Researcher: The target is a bacterial DNA primase/nucleoside triphosphatase C-terminal domain-containing protein.

Target sequence: MIGKFVEENLERDIKSFEVTNDLYKRYLKYCKTYNLKAISRTSFGYRLSQERIGAWHKSKGKAARWGVKLLTCKY

Starting nanobody, numbered sequentially along the chain: QVQLVESGGGLVRTGGSLRLSCAASGSGSEFPWTKWYRQAPGLQREWIATIFVNGGTDYASSVEGRFTGSRENEETVYLYLNNLEPEDTAVYYCEVFDLRGQKNYWGQGTQVTVSS

Predicted starting complex, target first:
Amino acid sequence: MIGKFVEENLERDIKSFEVTNDLYKRYLKYCKTYNLKAISRTSFGYRLSQERIGAWHKSKGKAARWGVKLLTCKY
Amino acid sequence: QVQLVESGGGLVRTGGSLRLSCAASGSGSEFPWTKWYRQAPGLQREWIATIFVNGGTDYASSVEGRFTGSRENEETVYLYLNNLEPEDTAVYYCEVFDLRGQKNYWGQGTQVTVSS
Repeated sequence: MIGKFVEENLERDIKSFEVTNDLYKRYLKYCKTYNLKAISRTSFGYRLSQERIGAWHKSKGKAARWGVKLLTCKY
Repeated sequence: QVQLVESGGGLVRTGGSLRLSCAASGSGSEFPWTKWYRQAPGLQREWIATIFVNGGTDYASSVEGRFTGSRENEETVYLYLNNLEPEDTAVYYCEVFDLRGQKNYWGQGTQVTVSS
């Protein structure tokens, strides 16, 4: 479930964005910490959108998710 | 629901300038970006600018250097059209993405006509 990852690692912040790769890197650390099988980067992005966690946007080759902020890593 | 109103269009001569406004309203809405498009008669709608909530901007190459976007506040953005040419004649639309509803909304457009 993406829900626990979101709860532990993300904060809503309309004025923030996070680079897509940084979000996925944190997700991989979460999965390793809890001994979970990671889903692909593409599936991870779609799951976040399905749960209405921020908004994905790509411009000039840079992909980011707006409206979210990474919390301090606890892993 | 989100309501969008474009304004500021009009008739100007070649070389003239206009300021377009896009005002989005809706209680509790959050807009991470606002985009500007235009559509000339018989052509497909063309993206021309994106204005992000943090003030960042992106432009299509066709208007870069002549058009400037700015954000007044969370609900209102401007598009400054400078050195206008007859080819800039079009209906100009804004689009917002509502983060809360995960939906795009469009205005009805504002006409810009550039005469010789």

Modeller: Every structure and outcome here is a computed prediction, not a laboratory measurement.

Researcher: If the nanobody had Asp58 to Ser, in CDR2, would it beat the starting design?

Modeller: Probably not; it is predicted to fall short. Asp58 hydrogen-bonds to target Ser59 and forms a salt bridge with target Lys60. Serine, shorter and uncharged, only grazes that lysine, which likely explains the loss.

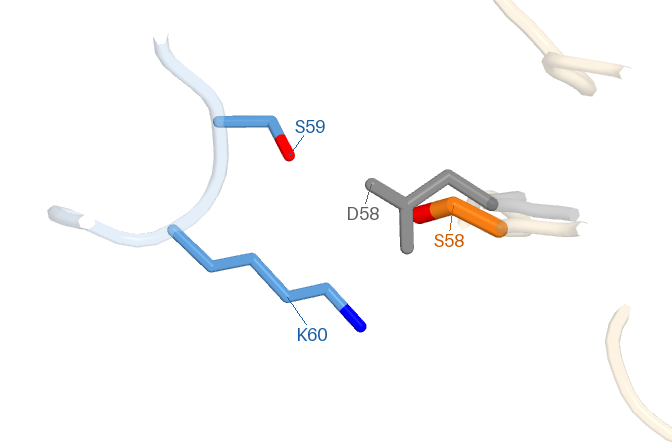
Asp58 to Ser near target Ser59 and Lys60, with the old side chain gray, the new one orange and target residues blue. Each close-up shows one of several predicted models, with close polar atoms joined by dashes; the text goes by what most predictions agree on, which may be fewer bonds.

Researcher: What does Phe52 to Lys, also in CDR2, do to affinity?

Modeller: It lowers predicted affinity sharply. Phe52 rests against His57 and Trp66, on the target's strands. Lysine keeps the Trp66 contact and hydrogen-bonds to target Ser59, but leaves His57, while binder Pro32 loses Trp66. A flexible, charged chain seems a poor substitute for a ring here.

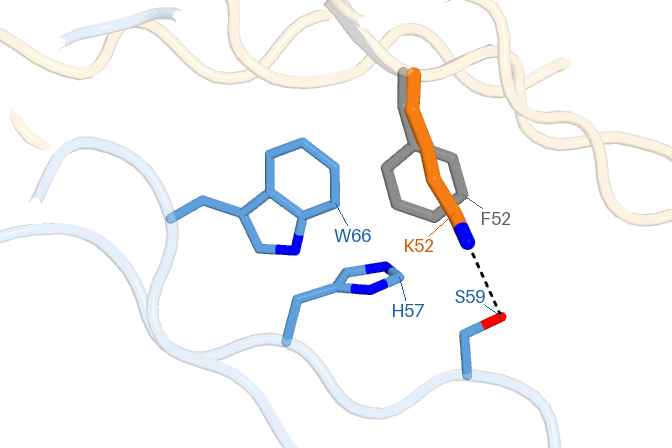
Phe52 to Lys with target His57, Ser59 and Trp66.

Researcher: Consider Thr57 to Ile in CDR2 with Leu99 to Ile in CDR3. Do they raise, lower or preserve binding?

Modeller: They raise predicted binding, making this the current lead. Binder position 57 has no steady contact either way. Ile99 keeps leucine's contacts with target Gly54 and Ala55 and adds Ile14, although binder Asp58 loses its salt bridge. The branched side chain may fit this nonpolar patch better, but neither swap is isolated.

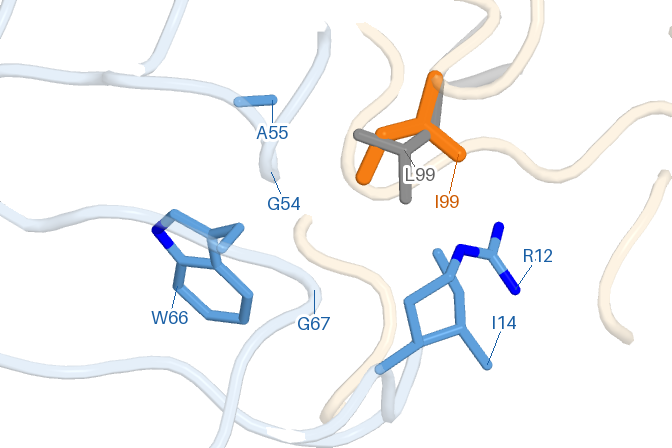
Leu99 to Ile with target Ile14, Gly54 and Ala55.

Researcher: How would you classify binding with Pro32 to Ala and Trp33 to Leu in CDR1, plus Phe97 to Tyr in CDR3?

Modeller: Decreased, in the prediction. Ala32 touches target Trp66 instead of Ile14, and Leu33 lacks tryptophan's contact with target His57. Tyr97 adds hydrogen bonds to the target backbone at Arg52 and Gly54, but the pose shifts and binder Val53 and Asn54 leave Trp66. The new bonds apparently cannot repay the disturbed packing.

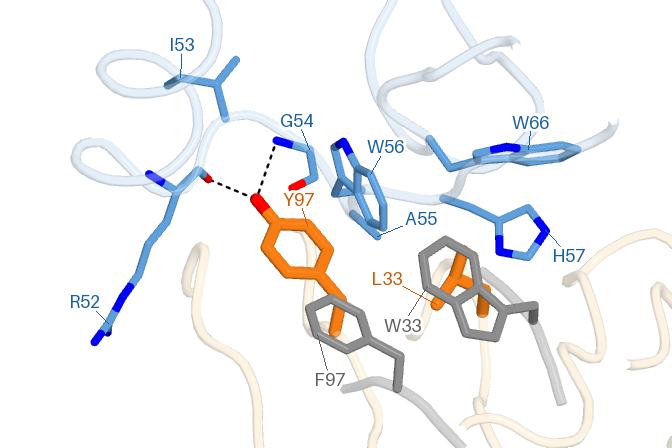
Trp33 to Leu and Phe97 to Tyr with target Arg52, Gly54, Ala55, His57 and Trp66.

Researcher: Does Ile99 to Tyr reduce affinity or raise it?

Modeller: It greatly reduces predicted affinity. Tyrosine keeps isoleucine's contacts and also reaches target Gly67, but binder Gln102 loses its hydrogen bond to the target's Gly54 backbone. The ring may be too bulky for a spot that accommodates leucine and isoleucine.

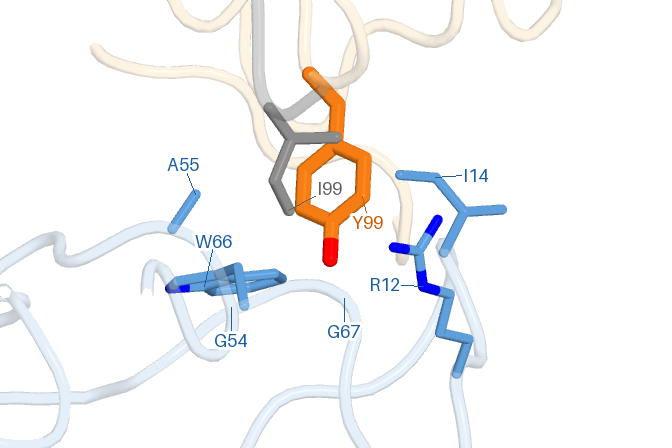
Ile99 to Tyr with target Ile14, Gly54, Ala55 and Gly67.

Researcher: What follows from Glu30 to Arg in CDR1, with Thr50 to Ser and Tyr59 to Leu in CDR2?

Modeller: Decline, and a steep one, is predicted. In the current lead, Glu30 lies against target Ile14, Thr50 brushes target His57, and Tyr59's backbone bonds to target Lys60. The variant has no reliable placement. Arginine might be repelled by nearby target Arg12, but any of the swaps could be responsible.

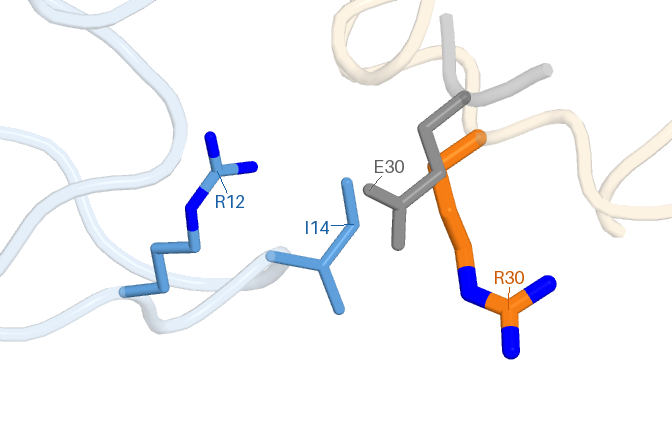
Glu30 to Arg with target Arg12 and Ile14.

Researcher: Would a design with Phe52 to Met outdo the current lead?

Modeller: Probably not; weaker binding is expected. Methionine still touches target His57 and Trp66, and binder Asp58 regains its salt bridge. However, binder Trp33 loses Trp66, and binder Arg100 sits near the like-charged target Arg12. A flat ring may organize this cluster better than a flexible hydrophobic chain.

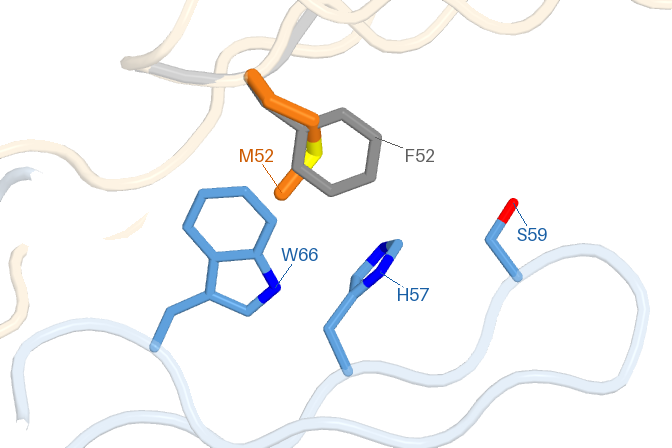
Phe52 to Met with target His57, Ser59 and Trp66.

Researcher: How does Gln102 to Tyr, in CDR3, affect affinity?

Modeller: It raises predicted affinity and becomes the current lead. Both residues lie against target Arg52 and hydrogen-bond to the target's Gly54 backbone, but tyrosine may offer arginine a broader surface. Elsewhere, binder Phe52 gains target Ser59 and binder Ile57's backbone bonds to target Lys60, while Asp58 and Ile99 shed some contacts, so the benefit may not be purely local.

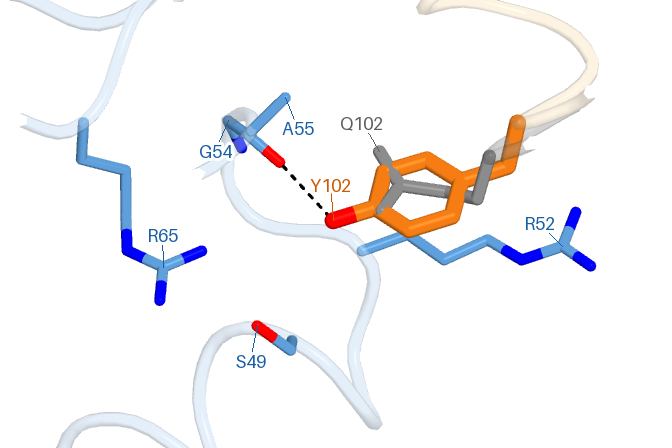
Gln102 to Tyr with target Arg52, Gly54 and Ala55.

Researcher: Take Phe52 to Tyr, Asn54 to Ala and Tyr102 to Gly. Is binding raised, lowered or preserved?

Modeller: Predicted binding is much lower. Tyr52 adds a hydrogen bond to target His57 but leaves Ser59. Ala54, in CDR2, only skims target Trp66, where asparagine packed. Gly102 has no side chain and loses both target Arg52 and Gly54. That loss is a plausible cause, though the swaps cannot be separated.

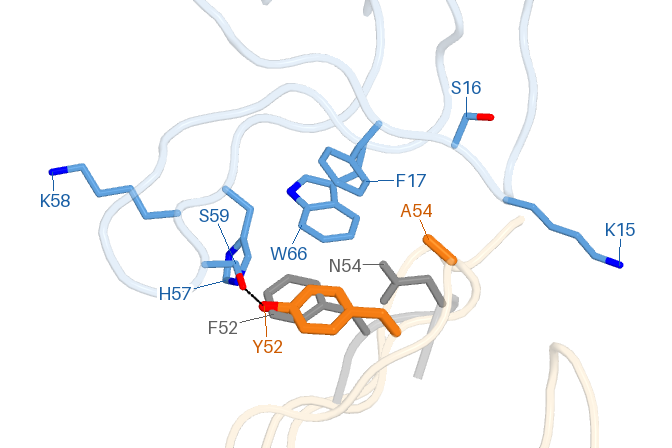
Phe52 to Tyr and Asn54 to Ala with target His57, Ser59 and Trp66.

Researcher: Is binding increased, decreased or unchanged with Glu30 to Gln, Trp33 to Glu and Asn54 to Met?

Modeller: Strongly decreased, by prediction, with no dependable pose. The original residues cover target Ile14, Ala55, His57 and Trp66. Tryptophan spans the last three, so replacing its broad ring with a small charged group is a likely suspect.

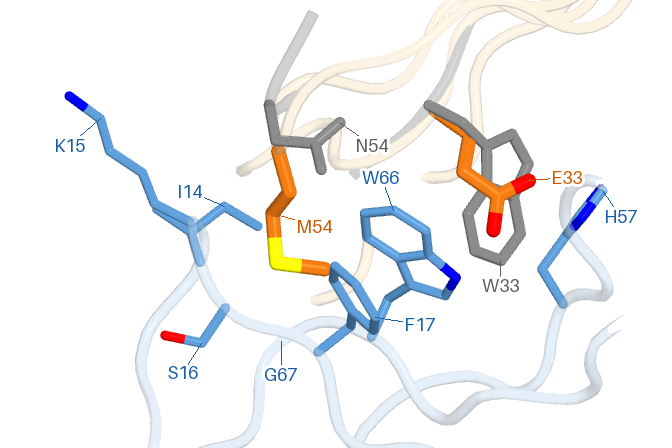
Asn54 to Met and Trp33 to Glu, laid onto the earlier design's pose, with target Ile14, His57 and Trp66.

Researcher: Do Trp33 to Glu and Phe52 to Ile together reduce affinity, or improve it?

Modeller: They reduce predicted affinity severely, and no trustworthy pose emerges. Both rings that meet target His57 and Trp66 are gone, suggesting this surface needs aromatic cover, though each swap's share is unknown.

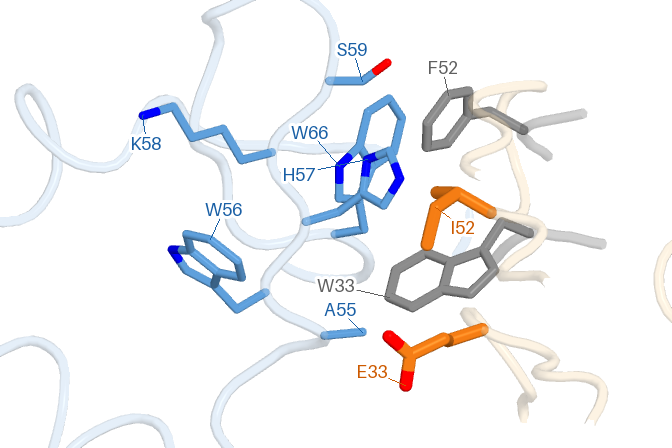
Phe52 to Ile and Trp33 to Glu with target Ala55, His57 and Trp66.

Researcher: What is the verdict on Glu30 to Leu, Arg100 to Gln and Tyr102 to Asn?

Modeller: Decline, predicted to be large. Leu30 still touches target Ile14. Gln100, in CDR3, removes a positive charge near target Arg12, and its backbone bonds to target Arg52. Asn102 still touches Arg52 but loses the Gly54 bond, perhaps being too short. That loss, or removing Glu30's negative charge, may outweigh the gains.

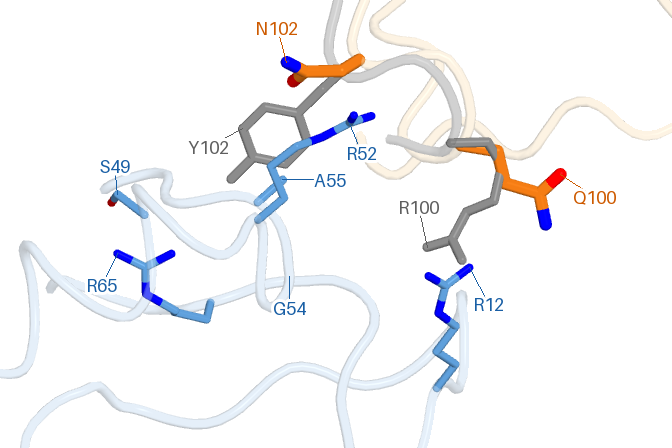
Tyr102 to Asn and Arg100 to Gln with target Arg12, Arg52 and Gly54.

Researcher: Would Val53 to Ile and Gly56 to Asn in CDR2, with Gly101 to Ala in CDR3, beat the current lead?

Modeller: Most likely, yes; predicted binding improves, and this becomes the current lead. Position 53 trades target Ile14 and Trp66 for Lys15, and Asn56 comes lightly against target Ser59. Ala101's backbone bonds to target Arg52, which glycine only brushed. Binder Asp58 bonds to Ser59 again and lies against target Lys60, without a salt bridge. Replacing two glycines may steady the loops, but no single swap can be credited.

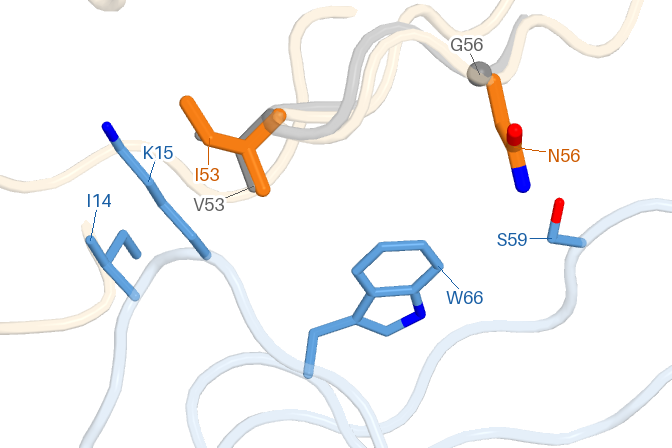
Val53 to Ile and Gly56 to Asn with target Ile14, Lys15, Ser59 and Trp66.

Researcher: What do Thr34 to Met in CDR1 and Lys103 to Arg in CDR3 do to affinity?

Modeller: Nothing meaningful; predicted affinity holds steady, so the current lead stays. Neither position touches the target consistently, before or after. Binder Tyr102 picks up target Ala55 without evident benefit.

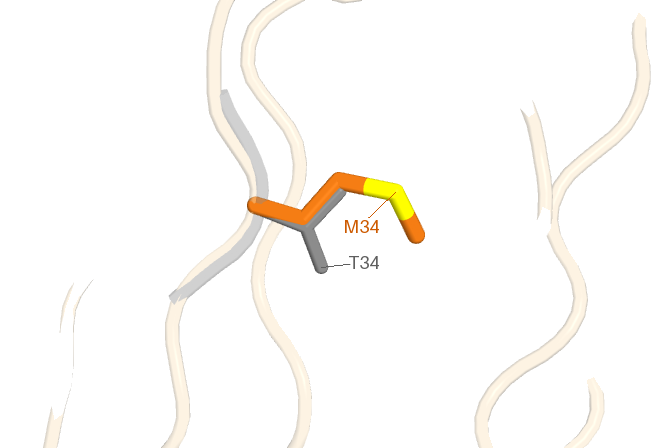
Thr34 to Met, with no target residue close enough to draw.

Researcher: Consider Phe52 to Ile, Asn54 to Phe and Asp58 to Ser. Where does binding go?

Modeller: Far down in the prediction, with no convincing pose. These three CDR2 residues held target His57, Ser59, Lys60 and Trp66. Ser58 was unfavorable alone, as were other replacements for Phe52, so the losses may compound. The effect of Phe54 itself is unknown.

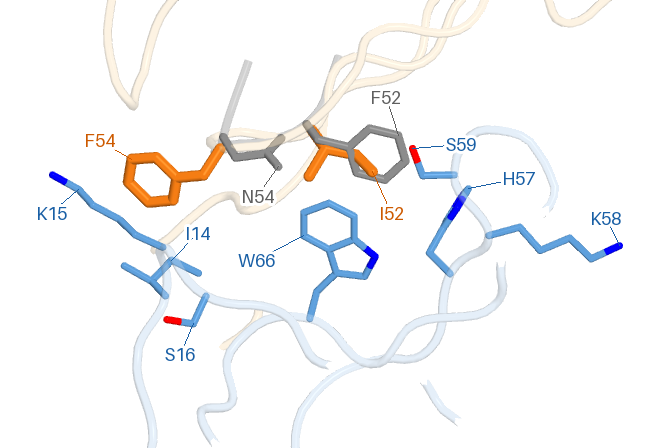
Phe52 to Ile and Asn54 to Phe, laid onto the earlier design's pose, with target His57, Ser59 and Trp66.

Researcher: How would you classify Lys103 to Arg alone?

Modeller: Essentially unchanged in predicted binding, so it is not kept. Both side chains are positive, and neither settles against the target. Binder Ile53 gains target Trp66, to little apparent effect.

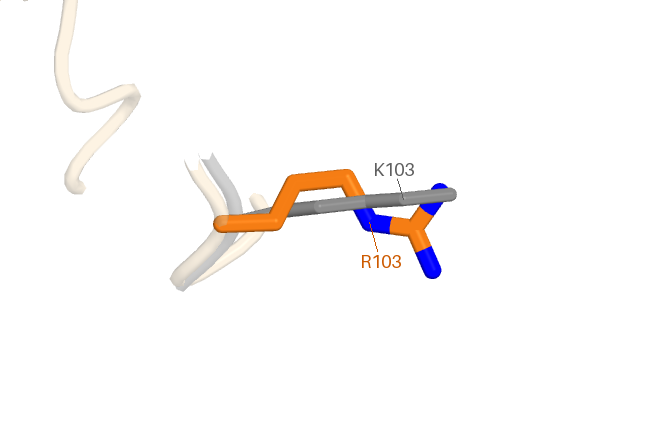
Lys103 to Arg, with no target residue close enough to draw.

Researcher: Which design is best overall?

Modeller: The one carrying Val53 to Ile, Gly56 to Asn, Thr57 to Ile, Leu99 to Ile, Gly101 to Ala and Gln102 to Tyr. It has a confidently modelled interface and is predicted to bind far better than the start.

Final sequence: QVQLVESGGGLVRTGGSLRLSCAASGSGSEFPWTKWYRQAPGLQREWIATIFINGNIDYASSVEGRFTGSRENEETVYLYLNNLEPEDTAVYYCEVFDIRAYKNYWGQGTQVTVSS

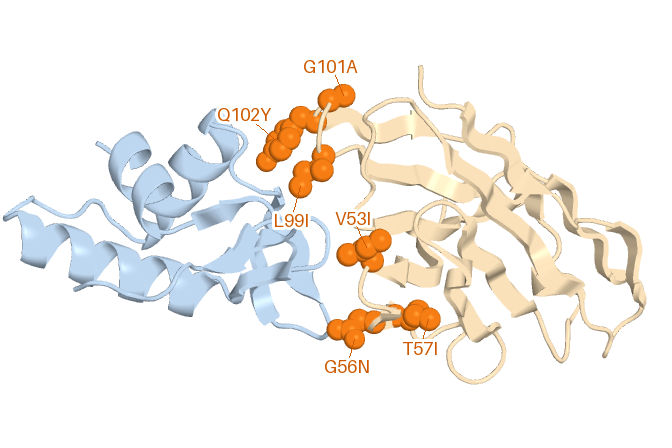
The whole final complex, with the target pale blue, the binder pale orange and side chains that differ from the start as orange spheres.

Researcher: What does this target want from a binder?

Modeller: The predictions favor aromatic rings, Trp33 and Phe52, over target His57 and Trp66, with binder Lys35 bonding to His57 and Asn54 against Trp66. Aspartate suits binder position 58, beside target Ser59 and Lys60, even without a salt bridge. In CDR3, they favor a compact hydrophobic residue at 99, against target Gly54 and Ala55, and tyrosine at 102, lying along target Arg52 and bonding to the Gly54 backbone.

They disfavor flexible or charged replacements for Phe52 and a bulky ring at 99. Designs that shrink Trp33 or Tyr102, or replace Glu30, also fare poorly, though those swaps only appear in combinations. Extra contacts seem worth little when they disturb the existing packing and backbone bonds.